Student: The target is the Mu transposase C-terminal domain-containing protein from Serratia, possibly just one domain of it: MKANEILMRKVMKGKLHVYGSVYFSKELENVSGKVVLVSFDTSAPDNLTVQLTDGSYVCTANRVEMINRSPYRPSKGSALNR

The starting design is an antibody Fv: VH: QVQLLESGAVLARPGTSVKISCKASGFTLSSSALHWVKQRPGQGLEWIGGNYPSSGLKMYDPKFQGRVTITADTSTSTVFMELSSLRSEDTAVYYCARIKDLYFAYWGQGTLVTVSS VL: DIQMTQSPSSLSASVGDRVTITCKASQDIHNFLSWYQQKPEKAPKSLIYYADRLVDGVPSRFSGSGSGTDYTLTISSLQPEDFATYYCLQQSGSHWTFGGGTKVEIK

Folding the sequences together gives this model.
Amino acid sequence: MKANEILMRKVMKGKLHVYGSVYFSKELENVSGKVVLVSFDTSAPDNLTVQLTDGSYVCTANRVEMINRSPYRPSKGSALNR
Amino acid sequence: QVQLLESGAVLARPGTSVKISCKASGFTLSSSALHWVKQRPGQGLEWIGGNYPSSGLKMYDPKFQGRVTITADTSTSTVFMELSSLRSEDTAVYYCARIKDLYFAYWGQGTLVTVSS
Amino acid sequence: DIQMTQSPSSLSASVGDRVTITCKASQDIHNFLSWYQQKPEKAPKSLIYYADRLVDGVPSRFSGSGSGTDYTLTISSLQPEDFATYYCLQQSGSHWTFGGGTKVEIK
């Protein structure tokens, strides 16, 4: 994995919202409401590696909805989607 | 019982490298994460980086990027930190620490690295 | 990268005092902040995580609060064992940052 971006995100209703995109995998439903560590390659943001905060692997989540088409430089201080 | 046992103190010269270790027991390293934290004498804590074996993810503070390498040997339950091109500012105690939830729940005893001419 | 300004750098207090320590981040860190206590020649000990959640086994006189960029550790009634240095840690992104520390000394 050539991840160069890492974020903490709360899994909301079985999905992850990262920089205006929505990501899903079936396994995310099992950790809904938890904070997870998300890592990805910013040049290839179609998929996220998702781990629990203790380092255990959860899944690879795939982009299923793109809400924002701008470069993935979010507004300063953007909050996690819930 | 979770334990983190670090390797012994090191005396090193500027410009050389040091590799220190953190042996983990009481948990499975391959599904965990260990981080390293620096503390210069009389100074505050400084985060160096962390290693996540299950995904291959490595995190580094930019101040150490290019000089530090954090690796894990899951077969011996040991994490290593190698710091190259040593400077006097690298004289410090180096802690390994295990993340649980959103905090460092377990810490090694610290390894003193002394860099002197 | 996110800068953390911790204040005060030191304070003097008596047993029984209410002590307040603050950390300010250069940008929103979304409650991804933890607090640590360190005594001389010892590894740090965790107190608070996710801004306001108490670590199991930590006395209830310790509490955390805040959101956004501003976070506070409060010790409601200082005890003799609480004389130590305190650090915050932000964990919101790729690079984690400790505050500069607050040394709490006996008056």

How does it sit?

Tutor: Every structure and binding effect here is a computer prediction, not a measurement. Numbering runs sequentially along each chain; binder residues carry VH or VL, and the rest are the target's.

The Fv covers a strand surface and a neighbouring loop. VH L57 and VH M59 rest on I6, where VL S94 also hydrogen-bonds to the backbone. VH L102 and VL F32 cover M8 and V35, and VL W96 adds to the M8 contact. VH Y52 lies against L37, Q51 and G55, while VH S54 and VH S55 hydrogen-bond to Q51. The backbones of VH S31, VH A33 and VH D101 bond to S56, D54 and T53, respectively.

Student: What happens in the first step, VH L102Y with VL Q91L?

Tutor: Predicted binding is far weaker, and no reliable pose emerges. The old leucine fits against M8, V35 and T53, while the glutamine only grazes M8. Tyrosine may be too bulky there, though either change could be responsible.

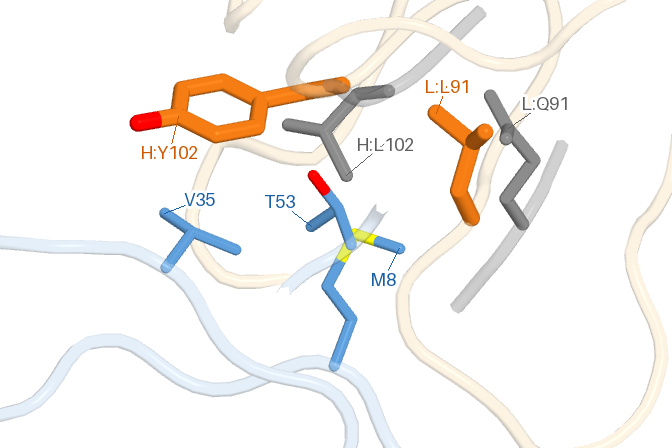
VH L102Y and VL Q91L near target M8, V35 and T53, with old side chains gray, new ones orange and target residues blue. In every panel, a dashed line is a polar contact in that particular model; the text counts only contacts that most of the models share.

Student: And VH S54G with VL F32R?

Tutor: That is a much poorer predicted binder, again without a dependable pose. Glycine lacks the hydroxyl that bonds to Q51 and the G55 backbone. Arginine puts a charge where phenylalanine covers M8 and V35, plausibly a bad match for those nonpolar groups.

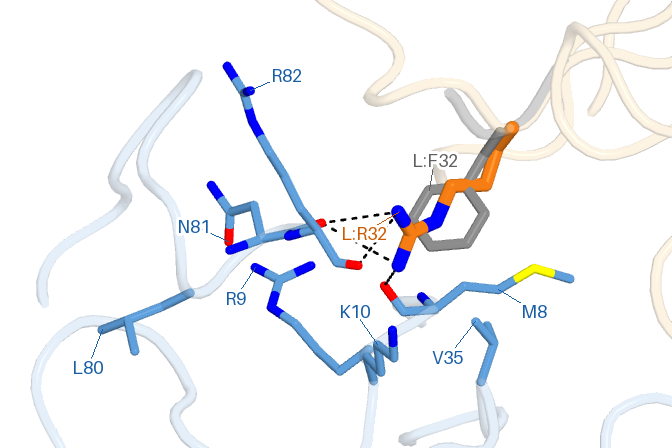
VL F32R beside target M8, R9, K10 and V35.

Student: What about VH I99K and D101H with VL G93S and S94E?

Tutor: The variant is far inferior by the score and cannot be placed with confidence. Originally VH D101 bonds to T53 and VL S94 to I6, while the other two hardly reach the target. Glutamate near E5 might be repelled, but that is conjecture.

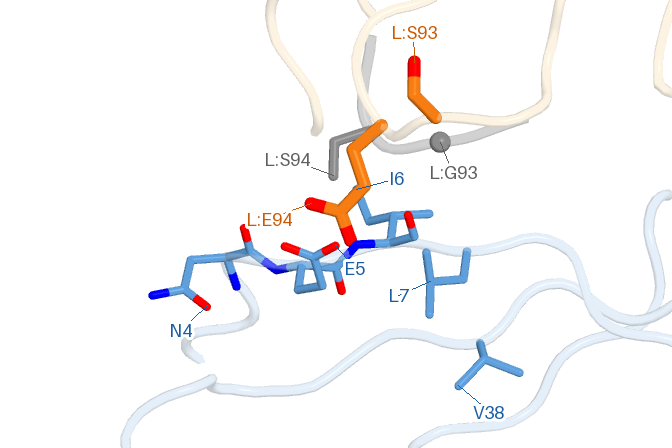
VL S94E and G93S near target N4, E5, I6 and L7, with the variant laid onto the earlier pose.

Student: Suppose we take VH D101E and VL S94K.

Tutor: Predicted binding is stronger, and both changes enter the working design. VL K94 stays against I6 but trades serine's hydrogen bonds there for one to the N4 backbone. VH E101 loses the bond to T53. Lysine may suit the acidic E5 nearby, although this pose shows no salt bridge and neither change is tested alone.

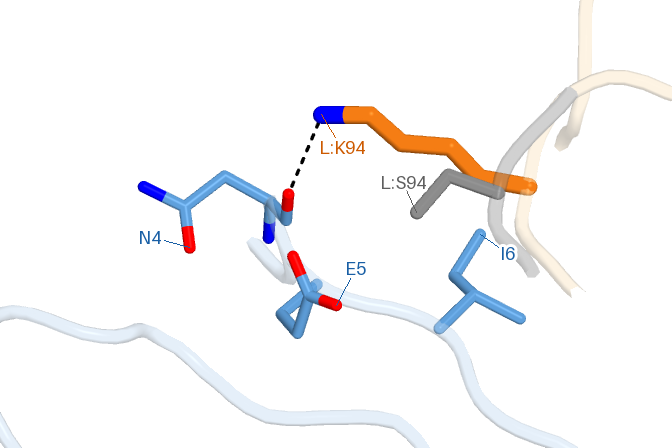
VL S94K beside target N4, E5 and I6.

Student: How do VH L57G and L102V fare on that background?

Tutor: The design is predicted to bind much more weakly. Glycine gives up leucine's packing with I6 and S39; valine keeps M8 and V35 but loses T53. The pose shifts, taking VL K94 off N4 and I6 and bringing VL R53 near the like-charged K10. Uncovering I6 is one likely cost.

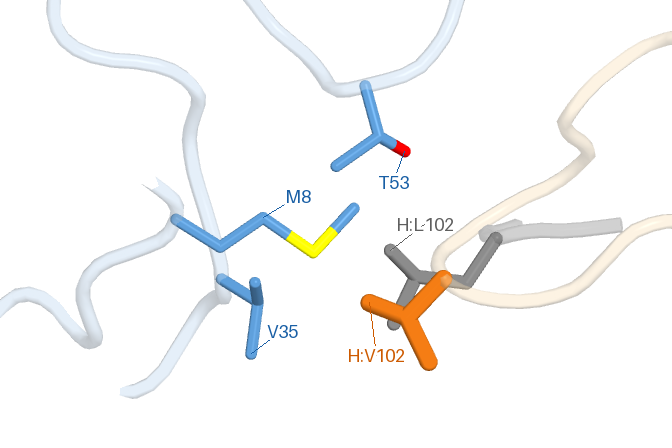
VH L102V with target M8, V35 and T53.

Student: What of VH Y52H and E101G with VL G93Q and K94Y?

Tutor: They give a far poorer predicted binder. VH H52 meets D54 instead of L37, Q51 and G55, and VH G101 makes no lasting contact. VL Q93 reaches L7 and Y19, and VL Y94 bonds to the I6 backbone rather than that of N4. But the Fv moves, and VH loses hydrogen bonds to Q51, D54 and S56, which may outweigh the gains.

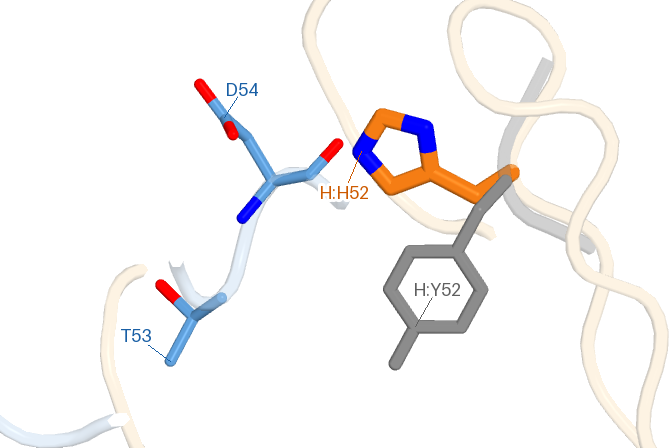
VH Y52H near target T53 and D54, with the old binder laid onto the new pose.

Student: Next, VH I99L, E101D and L102S with VL K94N?

Tutor: Predicted binding is much weaker. VH L99 remains marginal, VH D101 regains the T53 bond, and VH S102 still touches M8 and V35. VL N94 bonds to E5 and the I6 backbone in place of N4. As the pose shifts, VH A33 lets go of D54, and VH Y52 leaves Q51 and G55. No single culprit stands out.

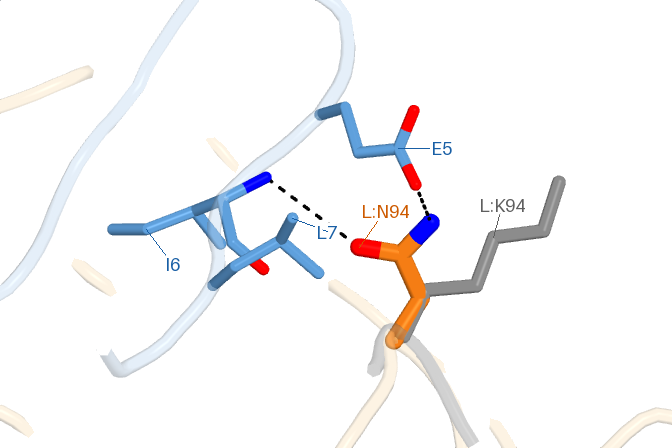
VL K94N near target E5, I6 and L7, with the old binder laid onto the new pose.

Student: And VL F32M with VL S92F?

Tutor: This pair is predicted to bind more tightly and joins the working design. Methionine keeps the contact with M8 and V35. Where serine only skims L7 and M8, VL F92 lies against R9 and hydrogen-bonds to it through its own backbone. An aromatic ring suits arginine's flat, charged end, which may help, though the changes come together.

The pose also adjusts. VH S31 and VH A33 lose their backbone bonds, VH Y52 moves from Q51 toward I6, and VL K94 now forms a salt bridge with E5.

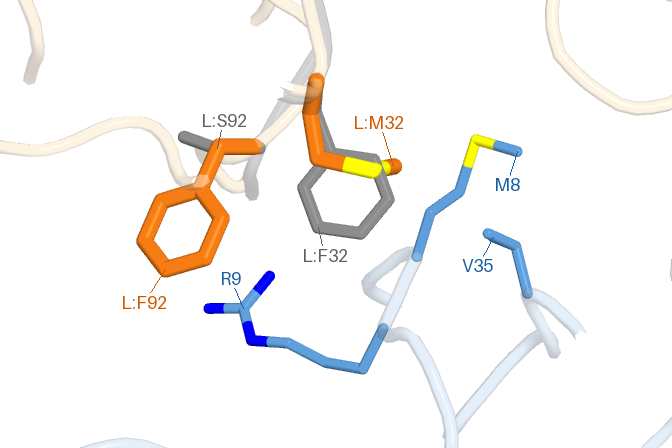
VL F32M and S92F with target M8, R9 and V35, the old binder laid onto the new pose.

Student: What do VH S31D, Y52F and L57M do alongside VL F92V?

Tutor: They leave the design far inferior by the score, with an uncertain pose. VH S31 is peripheral, but VH Y52 covers I6 and L37, VH L57 runs along A3 to I6, and VL F92 holds R9. Even conservative swaps might add up across such contacts.

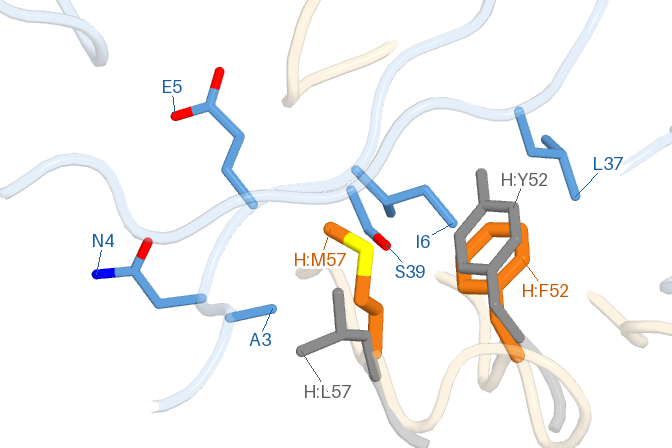
VH L57M and Y52F near target A3 to I6, L37 and S39, with the variant laid onto the earlier pose.

Student: How about VH Y52M and E101N with VL Y50W and G93S?

Tutor: Predicted binding is far weaker, and the placement is unreliable. The changes remove the ring over I6 and L37, enlarge the one against V35, and alter two marginal positions. Losing VH Y52 is a reasonable suspect, without proof.

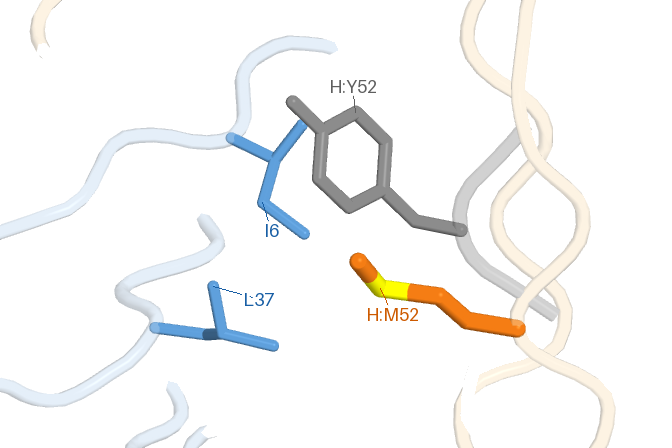
VH Y52M beside target I6 and L37.

Student: Then VH S54R with VL Q91N?

Tutor: It is a much poorer predicted binder. VH R54 still touches G55 but loses the bond from serine's backbone to Q51. VL N91 brushes M8 just as glutamine does. The visible loss is at Q51, suggesting that a large side chain fits badly there.

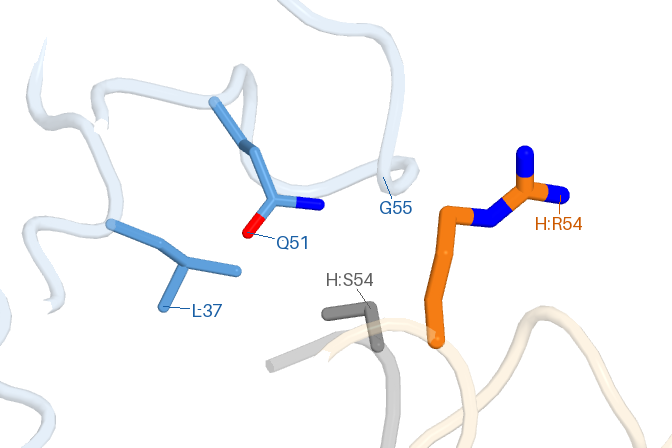
VH S54R among target L37, Q51 and G55.

Student: What comes of VH L57Y and L102P with VL Y50S and G93T?

Tutor: The variant is predicted to bind far more weakly. VH Y57 keeps leucine's contacts and adds hydrogen bonds to the N4 and E5 backbone. VH P102 touches M8 as well as V35, VL S50 loses V35, and VL T93 stays marginal. VH S54 leaves G55 and bonds to Q51 by its side chain instead. These contacts don't explain so large a drop.

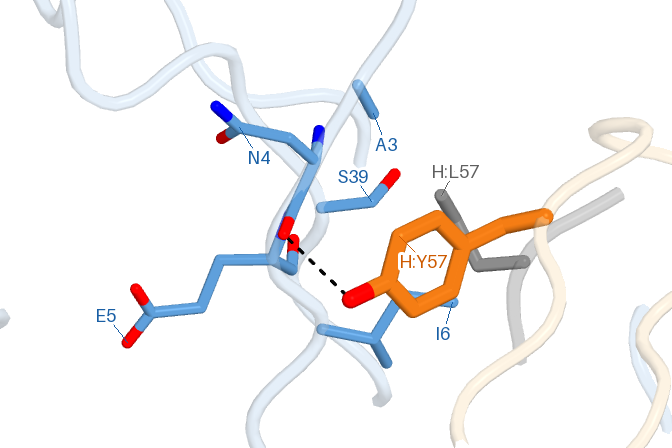
VH L57Y along target A3, N4, E5, I6 and S39.

Student: And VH S31G, L57F and L102F with VL Q91I?

Tutor: By the score it is far inferior, and no trustworthy pose appears. Rigid rings replace the leucines on the A3 to I6 stretch and on V35; the other two positions make only faint contact. Crowding is possible, echoing the earlier tyrosine at VH 102.

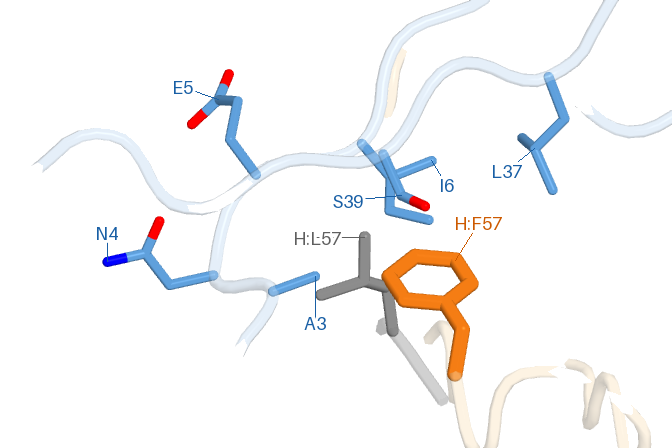
VH L57F near target A3 to I6, L37 and S39.

Student: What if we combine VH Y52V and S54N?

Tutor: Predicted binding is much weaker, with no convincing placement. Valine probably cannot span I6 and L37 as tyrosine does, and asparagine may disturb the turn where serine meets Q51 and G55.

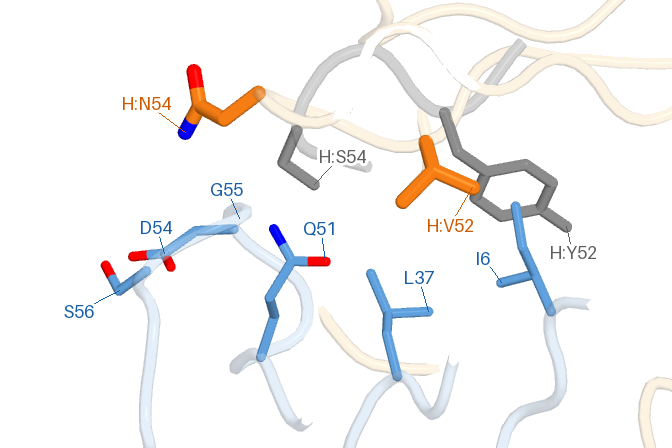
VH S54N and Y52V near target I6, L37, Q51 and G55.

Student: How does the step with VL F92S and K94S go?

Tutor: It yields a far poorer predicted binder. VL S92 keeps the backbone bond to R9 and adds a side-chain one, but the ring's packing is gone. VL S94 still touches E5 and bonds to the I6 backbone, without the salt bridge. VH S54 also loses its Q51 bond, and VH L57 slips off N4 and E5. The new hydrogen bonds apparently fail to compensate.

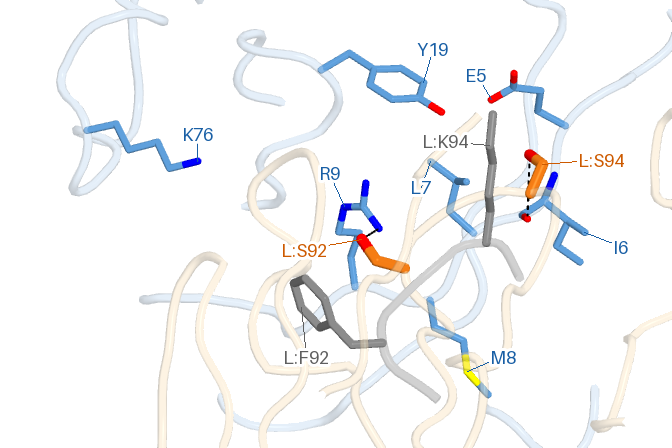
VL K94S and F92S near target E5, I6 and R9.

Student: What about VH S55P, E101D and L102T with VL Y50P?

Tutor: The result is superior by the score, and all four enter the working design. VH P55 settles against S39, which serine scarcely reaches. VH D101 restores the backbone bond to T53, and VH T102 keeps leucine's contact with V35. VL P50 gives up V35, while VL R53 no longer sits near K10. A stiffer loop and less repulsion could both help, but credit cannot be divided.

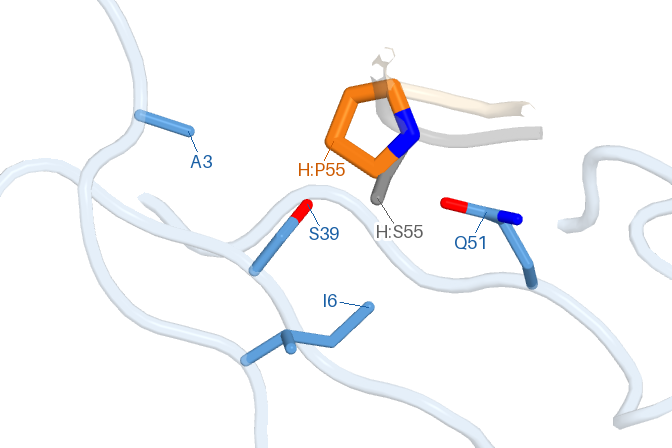
VH S55P near target A3, I6, S39 and Q51.

Student: And VH S54Y with VH L57Y?

Tutor: That design is predicted to bind more weakly. VH Y54 leans on T49 and Q51 but loses the backbone bond to Q51. VH Y57 retains N4, E5 and I6 and adds a bond to the N4 backbone. As with arginine at VH 54, the missing Q51 bond may matter.

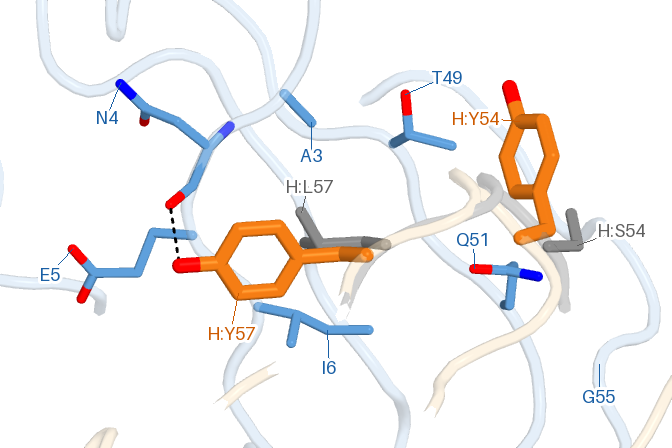
VH L57Y and S54Y near target N4, E5, I6, T49 and Q51.

Student: What happens with VL M32L and W96M?

Tutor: Predicted binding is about the same, so the working design stays. Leucine covers M8 and V35 as methionine does. VL M96 loses tryptophan's contact with M8, but VL Q91 moves against it and VH P55 reaches A3, perhaps making up the difference.

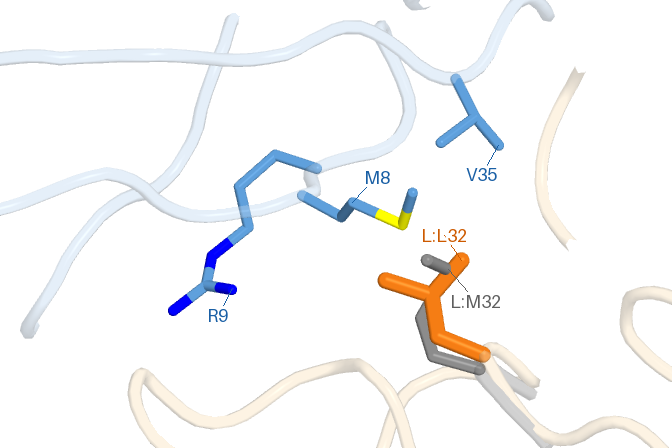
VL M32L beside target M8, R9 and V35.

Student: Which design is best overall?

Tutor: The working design, a far better predicted binder than the start, with a confidently modelled interface: VH: QVQLLESGAVLARPGTSVKISCKASGFTLSSSALHWVKQRPGQGLEWIGGNYPSPGLKMYDPKFQGRVTITADTSTSTVFMELSSLRSEDTAVYYCARIKDTYFAYWGQGTLVTVSS VL: DIQMTQSPSSLSASVGDRVTITCKASQDIHNMLSWYQQKPEKAPKSLIYPADRLVDGVPSRFSGSGSGTDYTLTISSLQPEDFATYYCLQQFGKHWTFGGGTKVEIK

It carries VH S55P and L102T and VL F32M, Y50P, S92F and S94K, with VH D101 back as it began.

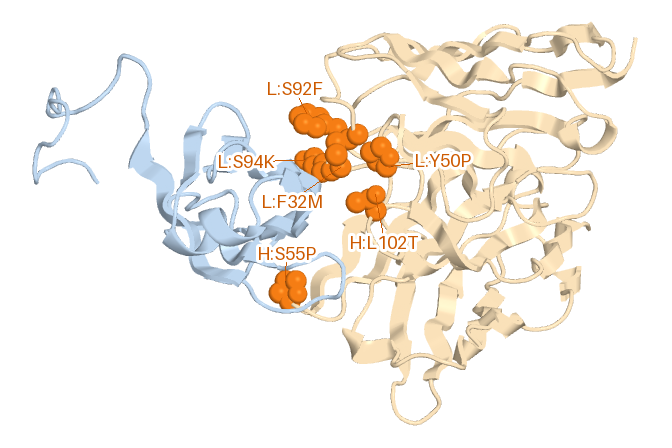
The final complex, target pale blue and binder pale orange, with side chains that differ from the start as orange spheres.

Student: So what does this target want from a binder?

Tutor: The predictions favor nonpolar cover for its strands: VH Y52 over I6 and L37, VH L57 and VH M59 around E5 and I6, and methionine or leucine at VL 32 over M8 and V35. A modest side chain such as threonine serves at VH 102 against V35, and proline fits at VH 55 beside S39. VL W96 touches M8 but appears replaceable.

Around that core, they favor an aromatic at VL 92 against R9, lysine at VL 94 opposite E5, and serine at VH 54, whose backbone bonds to Q51. Aspartate at VH 101 goes with a backbone bond to T53.

They disfavor replacing VH Y52 or VH S54, putting glycine or rings at VH 57, rings at VH 102, or arginine at VL 32. Extra hydrogen bonds are no guarantee of stronger predicted binding. Since every step combines changes, these preferences remain inferences.